Mutating a nanobody against a bacterial RidA family protein

The target, a bacterial RidA family protein: MEITSIDPQGRSYAQGALLTGATRLLYISGQVPETPDGAVPGDFEAQCRLAWDNVLGVLARAGLSKEHLVKVTVFLSDRRHREANSRIRHEVLGGHSPALTVVITGIYDEAWLLEIEAVAAA

The starting nanobody: QVQLVETGGGLVQPGGSLRLSCTASGFTFSKFMMTWYRQAPGKQRELVAVITSVDDATNYTDSVRGRFTISRDNTKNMVYLQMNSLKPEDTAVYYCNVGASDSWGQGTQVTVSS

The two are predicted to dock like this:
Amino acid sequence: MEITSIDPQGRSYAQGALLTGATRLLYISGQVPETPDGAVPGDFEAQCRLAWDNVLGVLARAGLSKEHLVKVTVFLSDRRHREANSRIRHEVLGGHSPALTVVITGIYDEAWLLEIEAVAAA
Amino acid sequence: QVQLVETGGGLVQPGGSLRLSCTASGFTFSKFMMTWYRQAPGKQRELVAVITSVDDATNYTDSVRGRFTISRDNTKNMVYLQMNSLKPEDTAVYYCNVGASDSWGQGTQVTVSS
Repeated sequence: MEITSIDPQGRSYAQGALLTGATRLLYISGQVPETPDGAVPGDFEAQCRLAWDNVLGVLARAGLSKEHLVKVTVFLSDRRHREANSRIRHEVLGGHSPALTVVITGIYDEAWLLEIEAVAAA
Repeated sequence: QVQLVETGGGLVQPGGSLRLSCTASGFTFSKFMMTWYRQAPGKQRELVAVITSVDDATNYTDSVRGRFTISRDNTKNMVYLQMNSLKPEDTAVYYCNVGASDSWGQGTQVTVSS
């Protein structure tokens, strides 16, 4: 199985992700910035890291790594969070560059400043 | 380069305890979720425990919940696994991992037998 990044942009995303020869697909439901106990941090950076922790937790449970991510979609509650969102994603993904969509939108609970859904393949 | 070194494994009787340690370097430790995995002979590596980068929240696979405790020390760049009430089915090589990545250490062998 191979994921080919089309025009990677240097901030851990690419214009496309071409998947070749995958036998498993993992669809990751939108992950919200909650701990397993349901606590939600107050600030965006803590929420963003926690939402990513939750994405990575689903990958780990499926026996996959962040390098298996093909597509990531981030829902942000406010455009003021754009820079922190991009910086934290880059810290989490490092050199891996999945296809990416980020939109500003209302999120299911007003306390959630972001939500992250993803697709992985192996 | 991410480097992970697991220690603390050994031979123990059923019902016994062990404490595993993982020393981590090559990244900003406090910013990343840390995990423990295990791999028994002939089996795929499986998730054991997770500790988040925020608030040190934890989660466990069902077979170890209530018996194992993951913790971290961000000042020492260490993650730990306290294993109590050990059973023969816990026999495996144990690995720590950072951020659900493809970077692995050598692991540490845990053997539970009478």

The site is mostly helical. The nanobody's CDR1 and CDR2 loops meet a target helix bearing Arg49, Leu50, Asp53 and Leu56, while CDR3 lies beside target Ser65, Lys66 and Glu67. Numbering is sequential along each chain and follows no antibody scheme. All structures and outcomes are computed, and none has been checked by experiment. Each mutant is built on the current lead, the best design so far, and compared with it.

Problem. Binder Lys31 touches target Arg49 and forms a salt bridge with Glu91. Binder Met33 rests on target Asp53, Leu56 and Gly57, and binder Ala100 touches target Leu56 and hydrogen-bonds to Lys66, backbone to backbone. Does mutating lysine 31 to tyrosine, methionine 33 to tyrosine and alanine 100 to histidine weaken predicted binding?

Solution. Yes, greatly, and no reliable pose emerges. Three rings may crowd the interface, but none can be blamed individually.

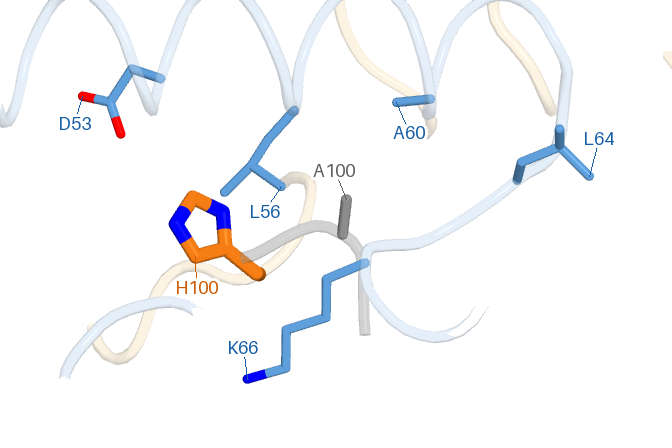
Alanine 100 to histidine near target Leu56, Ala60 and Lys66, with the old side chain gray, the new one orange and target residues blue. Only one of the repeated predictions is pictured each time, with dashes for its possible hydrogen bonds; the description keeps to bonds found in a majority of the models.

Problem. I'd welcome your opinion on whether methionine 33 to lysine alone, at the contact with target Asp53, Leu56 and Gly57, pushes predicted affinity up or down.

Solution. Far down, with no dependable pose. Despite the nearby aspartate, this patch probably prefers a greasy side chain to a buried charge.

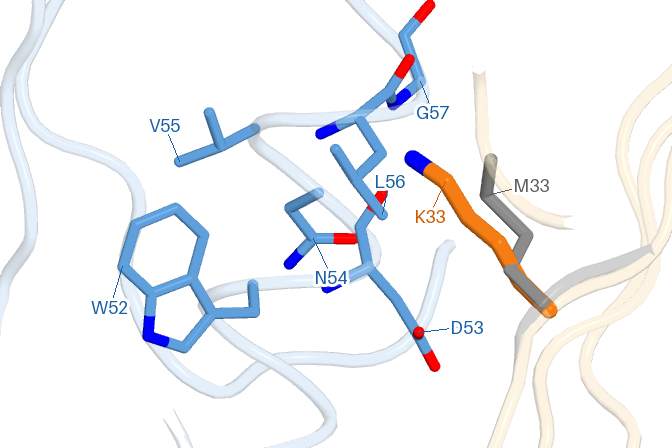
Methionine 33 to lysine, overlaid on the earlier pose beside target Asp53, Leu56 and Gly57.

Problem. Binder Thr52 lies against target Leu50 and Asp53, while binder Gly99 grazes target Leu56 and Lys66, both also contacted by binder Ala100. Describe the change in predicted affinity from threonine 52 to histidine, glycine 99 to methionine and alanine 100 to phenylalanine.

Solution. It falls sharply, and the binder's placement becomes uncertain. Bulk at position 100 is again a suspect, though only one of three.

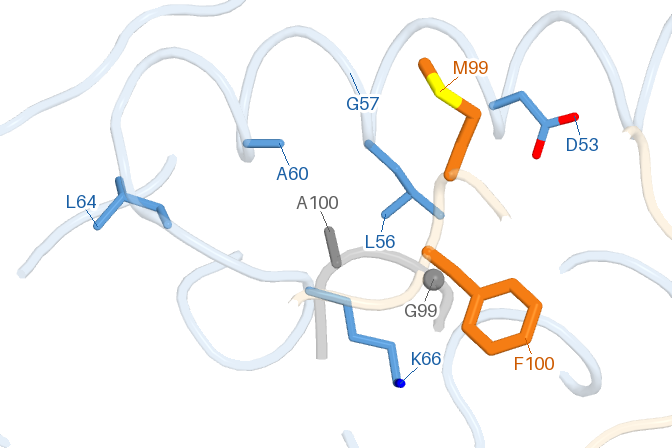
Alanine 100 to phenylalanine and glycine 99 to methionine, near target Asp53, Leu56 and Lys66.

Problem. Binder Ala57 touches target Thr35, while binder Met33 and Gly99 border target Leu56. Does mutating methionine 33 to asparagine, alanine 57 to serine and glycine 99 to leucine weaken predicted binding?

Solution. Yes, severely, leaving no credible pose. Losing methionine's hydrophobic contact could explain this, although the other mutations may contribute.

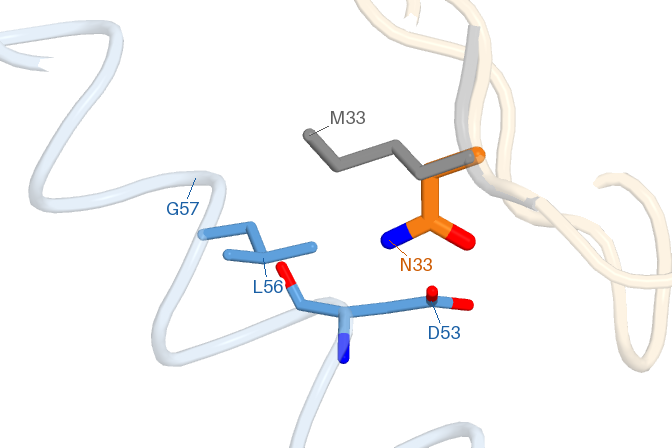
Methionine 33 to asparagine, overlaid on the earlier pose beside target Asp53, Leu56 and Gly57.

Problem. Binder Ser53 hydrogen-bonds to target Asp53 through both backbone and side chain. Binder Lys31 pairs with target Glu91, and binder Ser101 brushes target residues 65 to 67. Do lysine 31 to arginine, serine 53 to glutamate and serine 101 to alanine push predicted affinity up or down?

Solution. Steeply down, without a trustworthy pose. A carboxylate facing target Asp53 would replace a hydrogen bond with repulsion, a plausible but unisolated cause.

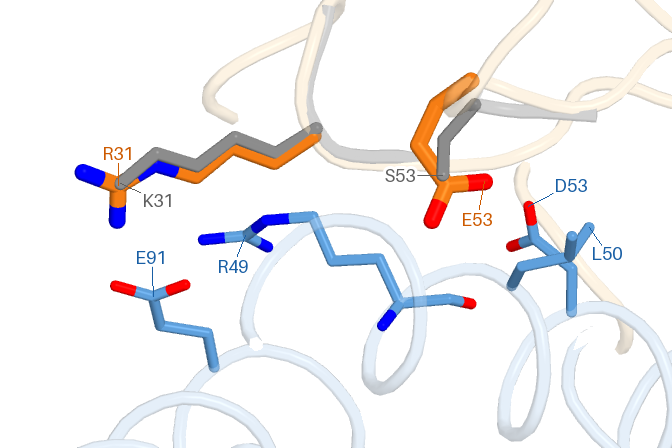
Lysine 31 to arginine and serine 53 to glutamate, overlaid on the earlier pose near target Arg49, Asp53 and Glu91.

Problem. Binder Asp102 hydrogen-bonds to target Ser65 and presses against the similarly charged Glu67. Describe the change in predicted affinity from aspartate 102 to alanine.

Solution. It drops a long way, and no convincing pose remains. In this design, the hydrogen bond may be worth more than relief from repulsion.

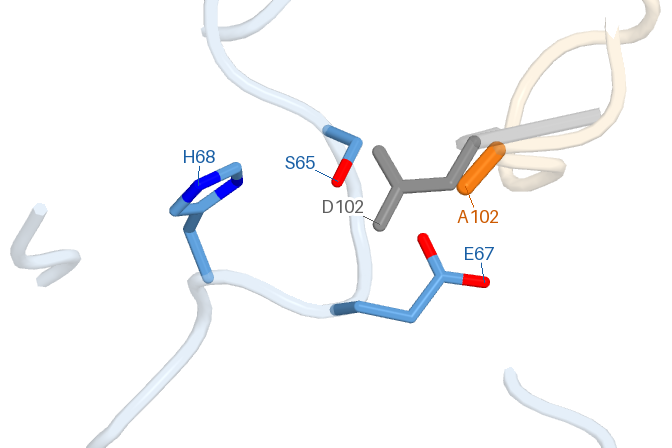
Aspartate 102 to alanine, overlaid on the earlier pose near target Ser65, Glu67 and His68.

Problem. Binder Thr52 touches target Leu50 and Asp53, binder Gly99 skims target Leu56 and Lys66, and binder Asp102 bonds to target Ser65. Does combining threonine 52 to tyrosine, glycine 99 to asparagine and aspartate 102 to alanine weaken predicted binding?

Solution. No, it strengthens it greatly, and this mutant becomes the current lead. Tyr52 keeps threonine's contacts, reaches target Pro36 and hydrogen-bonds to target Asn54. Asn99 rests on target Leu56 and bonds to the Val92 backbone, Ala102 bonds through its backbone to target Glu67, and binder Val54 gains target Arg49. Since Ala102 alone was harmful, the gain presumably needs one or both of its companions.

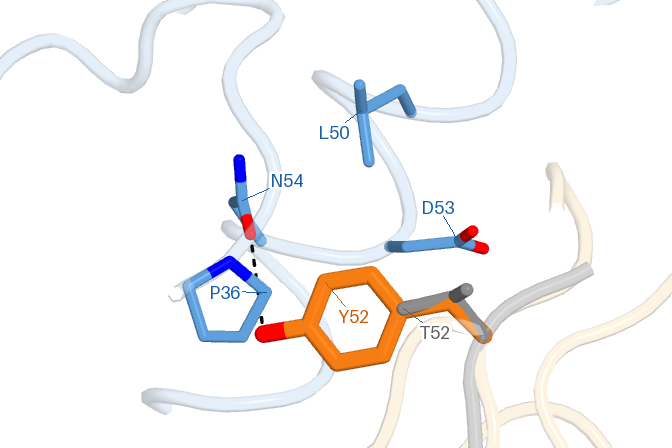
Threonine 52 to tyrosine among target Pro36, Leu50, Asp53 and Asn54.

Problem. Binder Asp56 has no lasting target contact. I'd welcome your opinion on whether aspartate 56 to asparagine moves predicted affinity up or down.

Solution. Neither direction, it seems, so the lead stays. Asparagine finds no steady partner either, which may be why the charge matters little. Elsewhere, binder Phe32 settles against target Glu91.

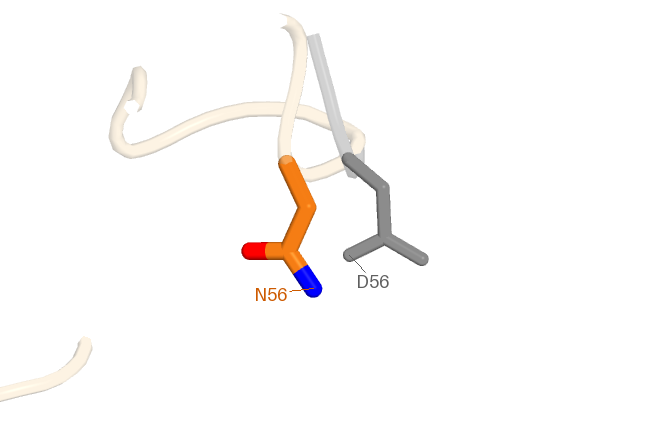
Aspartate 56 to asparagine, with no target residue near enough to draw.

Problem. Binder Ser101 lightly touches target Ser65, Lys66 and Glu67. Describe the change in predicted affinity from serine 101 to histidine.

Solution. It falls. Histidine makes the same faint contacts, while binder Val54 loses target Arg49. The ring may shift the pose, though the local contacts offer no clear explanation.

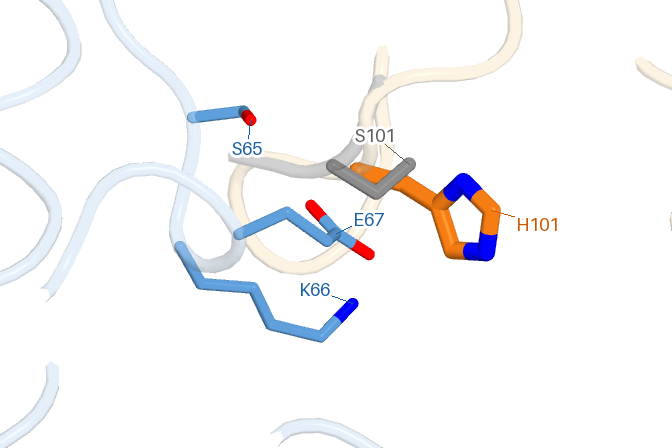
Serine 101 to histidine beside target Ser65, Lys66 and Glu67.

Problem. In the current lead, binder Phe32 only grazes target Glu91. Does phenylalanine 32 to serine weaken predicted binding?

Solution. No, it strengthens it, and Ser32 is carried forward. Serine makes no steady contact, and both binder Lys31's salt bridge and binder Asn99's bond to target Val92 disappear. The contacts do not explain the gain, but those two bonds look dispensable.

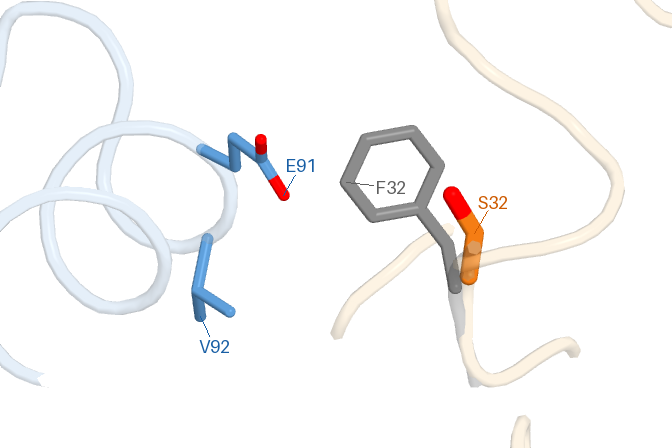
Phenylalanine 32 to serine near target Glu91 and Val92.

Problem. Binder Asp55 has no regular partner on the target. In your opinion, does aspartate 55 to leucine push predicted affinity up or down?

Solution. Up, and Leu55 joins the current lead. It brushes target Thr35 and Ala39, while binder Asn59 now rests on target Pro36. An uncharged, greasy side chain may let CDR2 sit closer to this largely nonpolar loop.

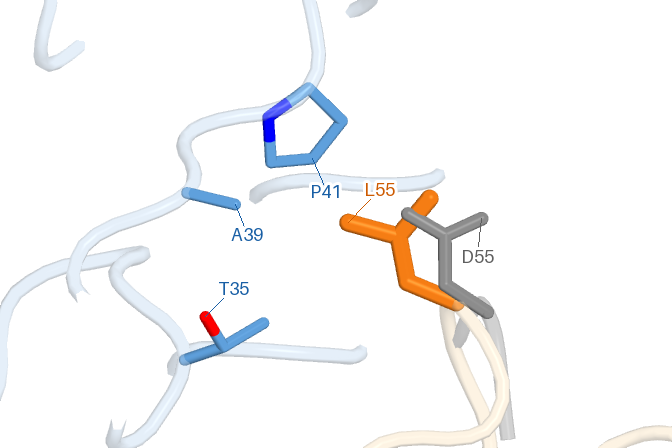
Aspartate 55 to leucine near target Thr35, Ala39 and Pro41.

Problem. Binder Met33 still covers target Asp53, Leu56 and Gly57. Describe the change in predicted affinity from methionine 33 to glutamate.

Solution. It falls heavily. Glutamate touches target Asp53 and Leu56 but loses Gly57 and brings two negative charges together. Binder Tyr52 also loses its bond to target Asn54. As lysine was harmful too, the patch probably dislikes charge of either sign.

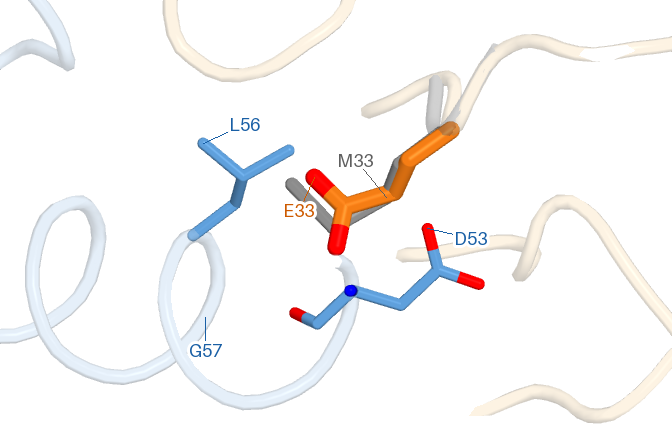
Methionine 33 to glutamate against target Asp53, Leu56 and Gly57.

Problem. Binder Val54 nestles against target Ala46, Arg49 and Leu50. Does valine 54 to histidine weaken predicted binding?

Solution. Yes, by a wide margin. Histidine keeps target Ala46 and reaches Pro41 but gives up Arg49 and Leu50. A compact hydrophobic side chain seems to fit this helix face better than a polar ring.

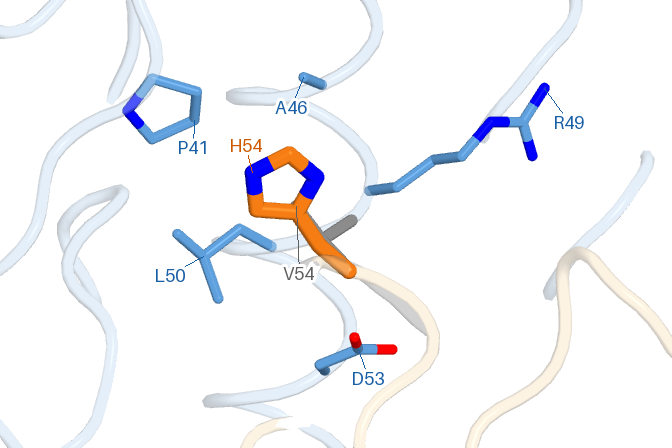
Valine 54 to histidine near target Pro41, Ala46, Arg49 and Leu50.

Problem. Binder Ser53 bonds to target Asp53, binder Ala100 contacts target Leu56 and Lys66, and binder Ser101 skims target residues 65 to 67. Do serine 53 to asparagine, alanine 100 to glycine and serine 101 to glycine push predicted affinity up or down?

Solution. Far down, and the pose can no longer be trusted. Two glycines may loosen CDR3, or asparagine may spoil the bonding to target Asp53. This mutant cannot distinguish the two.

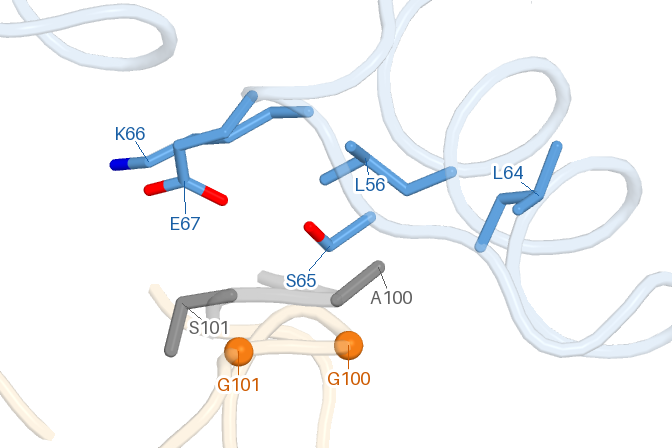
Alanine 100 and serine 101 to glycine, near target Leu56, Ser65, Lys66 and Glu67.

Problem. Binder Thr58 grazes target Pro36, binder Asn99 rests on target Leu56, and binder Ser101 brushes target residues 65 to 67. Describe the change in predicted affinity from threonine 58 to arginine, asparagine 99 to glutamine and serine 101 to threonine.

Solution. It holds about steady, so none is kept. Arg58 and Gln99 repeat the old contacts. Thr101 gains a hydrogen bond to target Glu67 while binder Tyr52 loses its bond to target Asn54, perhaps an even trade.

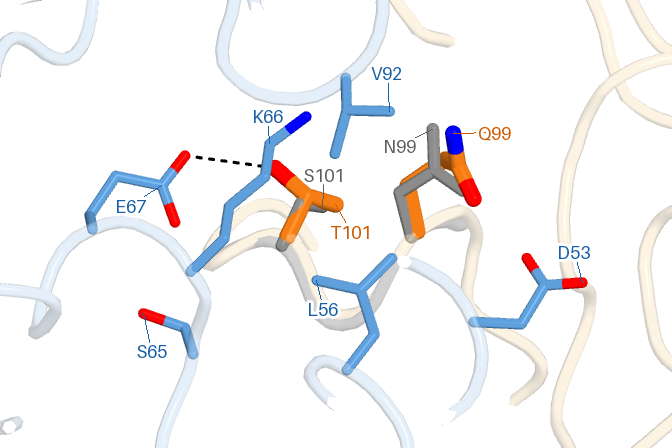
Asparagine 99 to glutamine and serine 101 to threonine, near target Leu56, Ser65, Lys66 and Glu67.

Problem. Binder Ala102 hydrogen-bonds to target Glu67 through its backbone. Does alanine 102 to lysine weaken predicted binding?

Solution. No, it looks unaffected, and the lead stays. Lysine keeps the bond and leans on target Glu67 without forming a salt bridge, while binder Tyr52 adds packing against target Asn54. The backbone probably does the useful work at position 102.

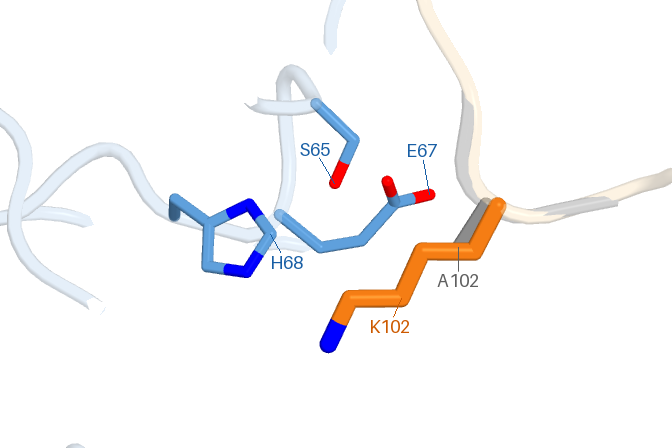
Alanine 102 to lysine near target Ser65, Glu67 and His68.

Problem. Binder Ala100 touches target Leu56 and pairs with the Lys66 backbone. I'd welcome your opinion on whether alanine 100 to leucine pushes predicted affinity up or down.

Solution. Sharply down. Leucine keeps both contacts and adds target Leu59, Ala60 and Ser65, but binder Tyr37 loses target Ala60 and binder Asn59 loses target Pro36. The extra bulk likely props the proteins apart elsewhere.

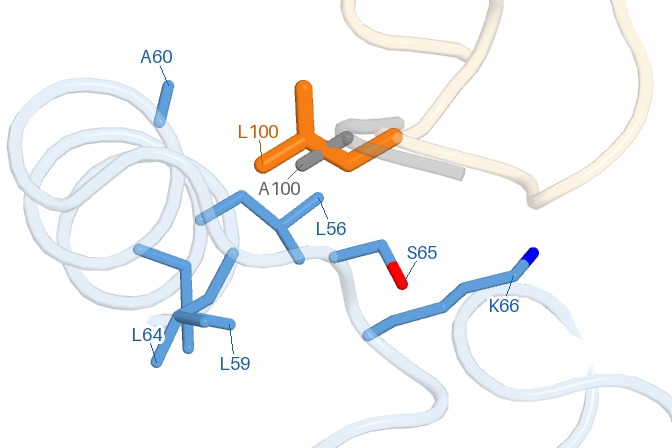
Alanine 100 to leucine among target Leu56, Leu59, Ala60, Ser65 and Lys66.

Problem. Binder Tyr52 lies against target Pro36, Leu50 and Asp53 and hydrogen-bonds to Asn54. Describe the change in predicted affinity from tyrosine 52 to phenylalanine.

Solution. It hardly moves, and tyrosine stays. Phenylalanine preserves the packing without the hydrogen bond, suggesting that the ring matters more than the hydroxyl.

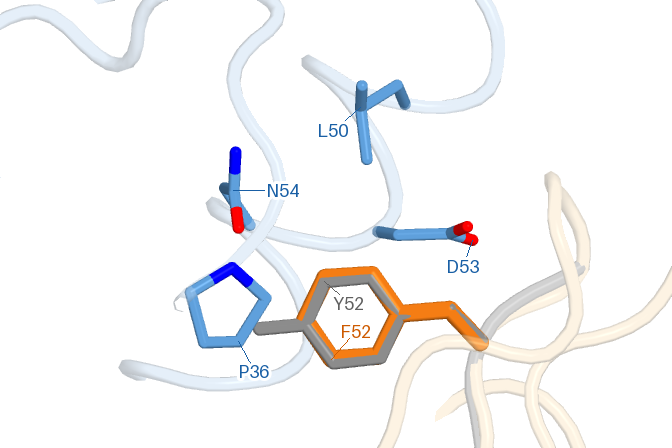
Tyrosine 52 to phenylalanine among target Pro36, Leu50, Asp53 and Asn54.

The best design overall carries Ser32, Tyr52, Leu55, Asn99 and Ala102, and is predicted to bind far better than the starting nanobody, with a confidently modelled interface.

Its sequence: QVQLVETGGGLVQPGGSLRLSCTASGFTFSKSMMTWYRQAPGKQRELVAVIYSVLDATNYTDSVRGRFTISRDNTKNMVYLQMNSLKPEDTAVYYCNVNASASWGQGTQVTVSS

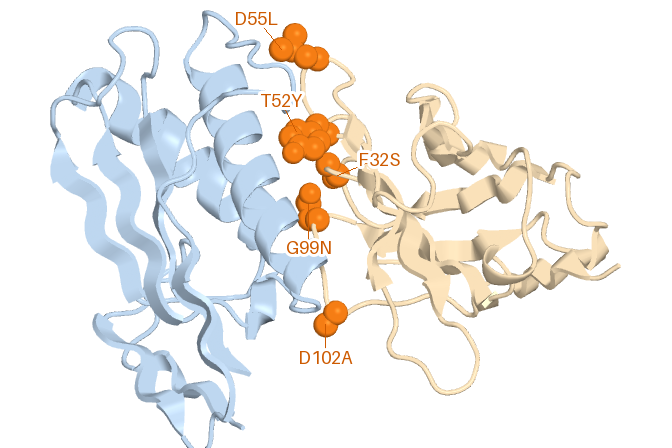
The final complex, with the target pale blue, the binder pale orange and the mutated side chains as orange spheres.

The predictions favor a binder that covers the target helix with well-fitted, uncharged side chains. That means methionine at binder position 33 over target Leu56 and Gly57, an aromatic ring at 52 between target Pro36 and Leu50, and compact valine at 54. Serine at 53 supplies hydrogen bonds to target Asp53, though it was never mutated alone. In CDR3, the predictions favor small alanine at 100, with backbone bonds from positions 100 and 102 to target Lys66 and Glu67. Binder framework residues Tyr37 and Leu47 add contact around target Ala60.

At the edges, serine at binder position 32 and leucine at 55 are favored, while 56 and, in the improved design, 102 tolerate the substitutions tried. The predictions disfavor either charge at 33, histidine at 54 or 101, and bulk at 100, even when that bulk adds contacts of its own.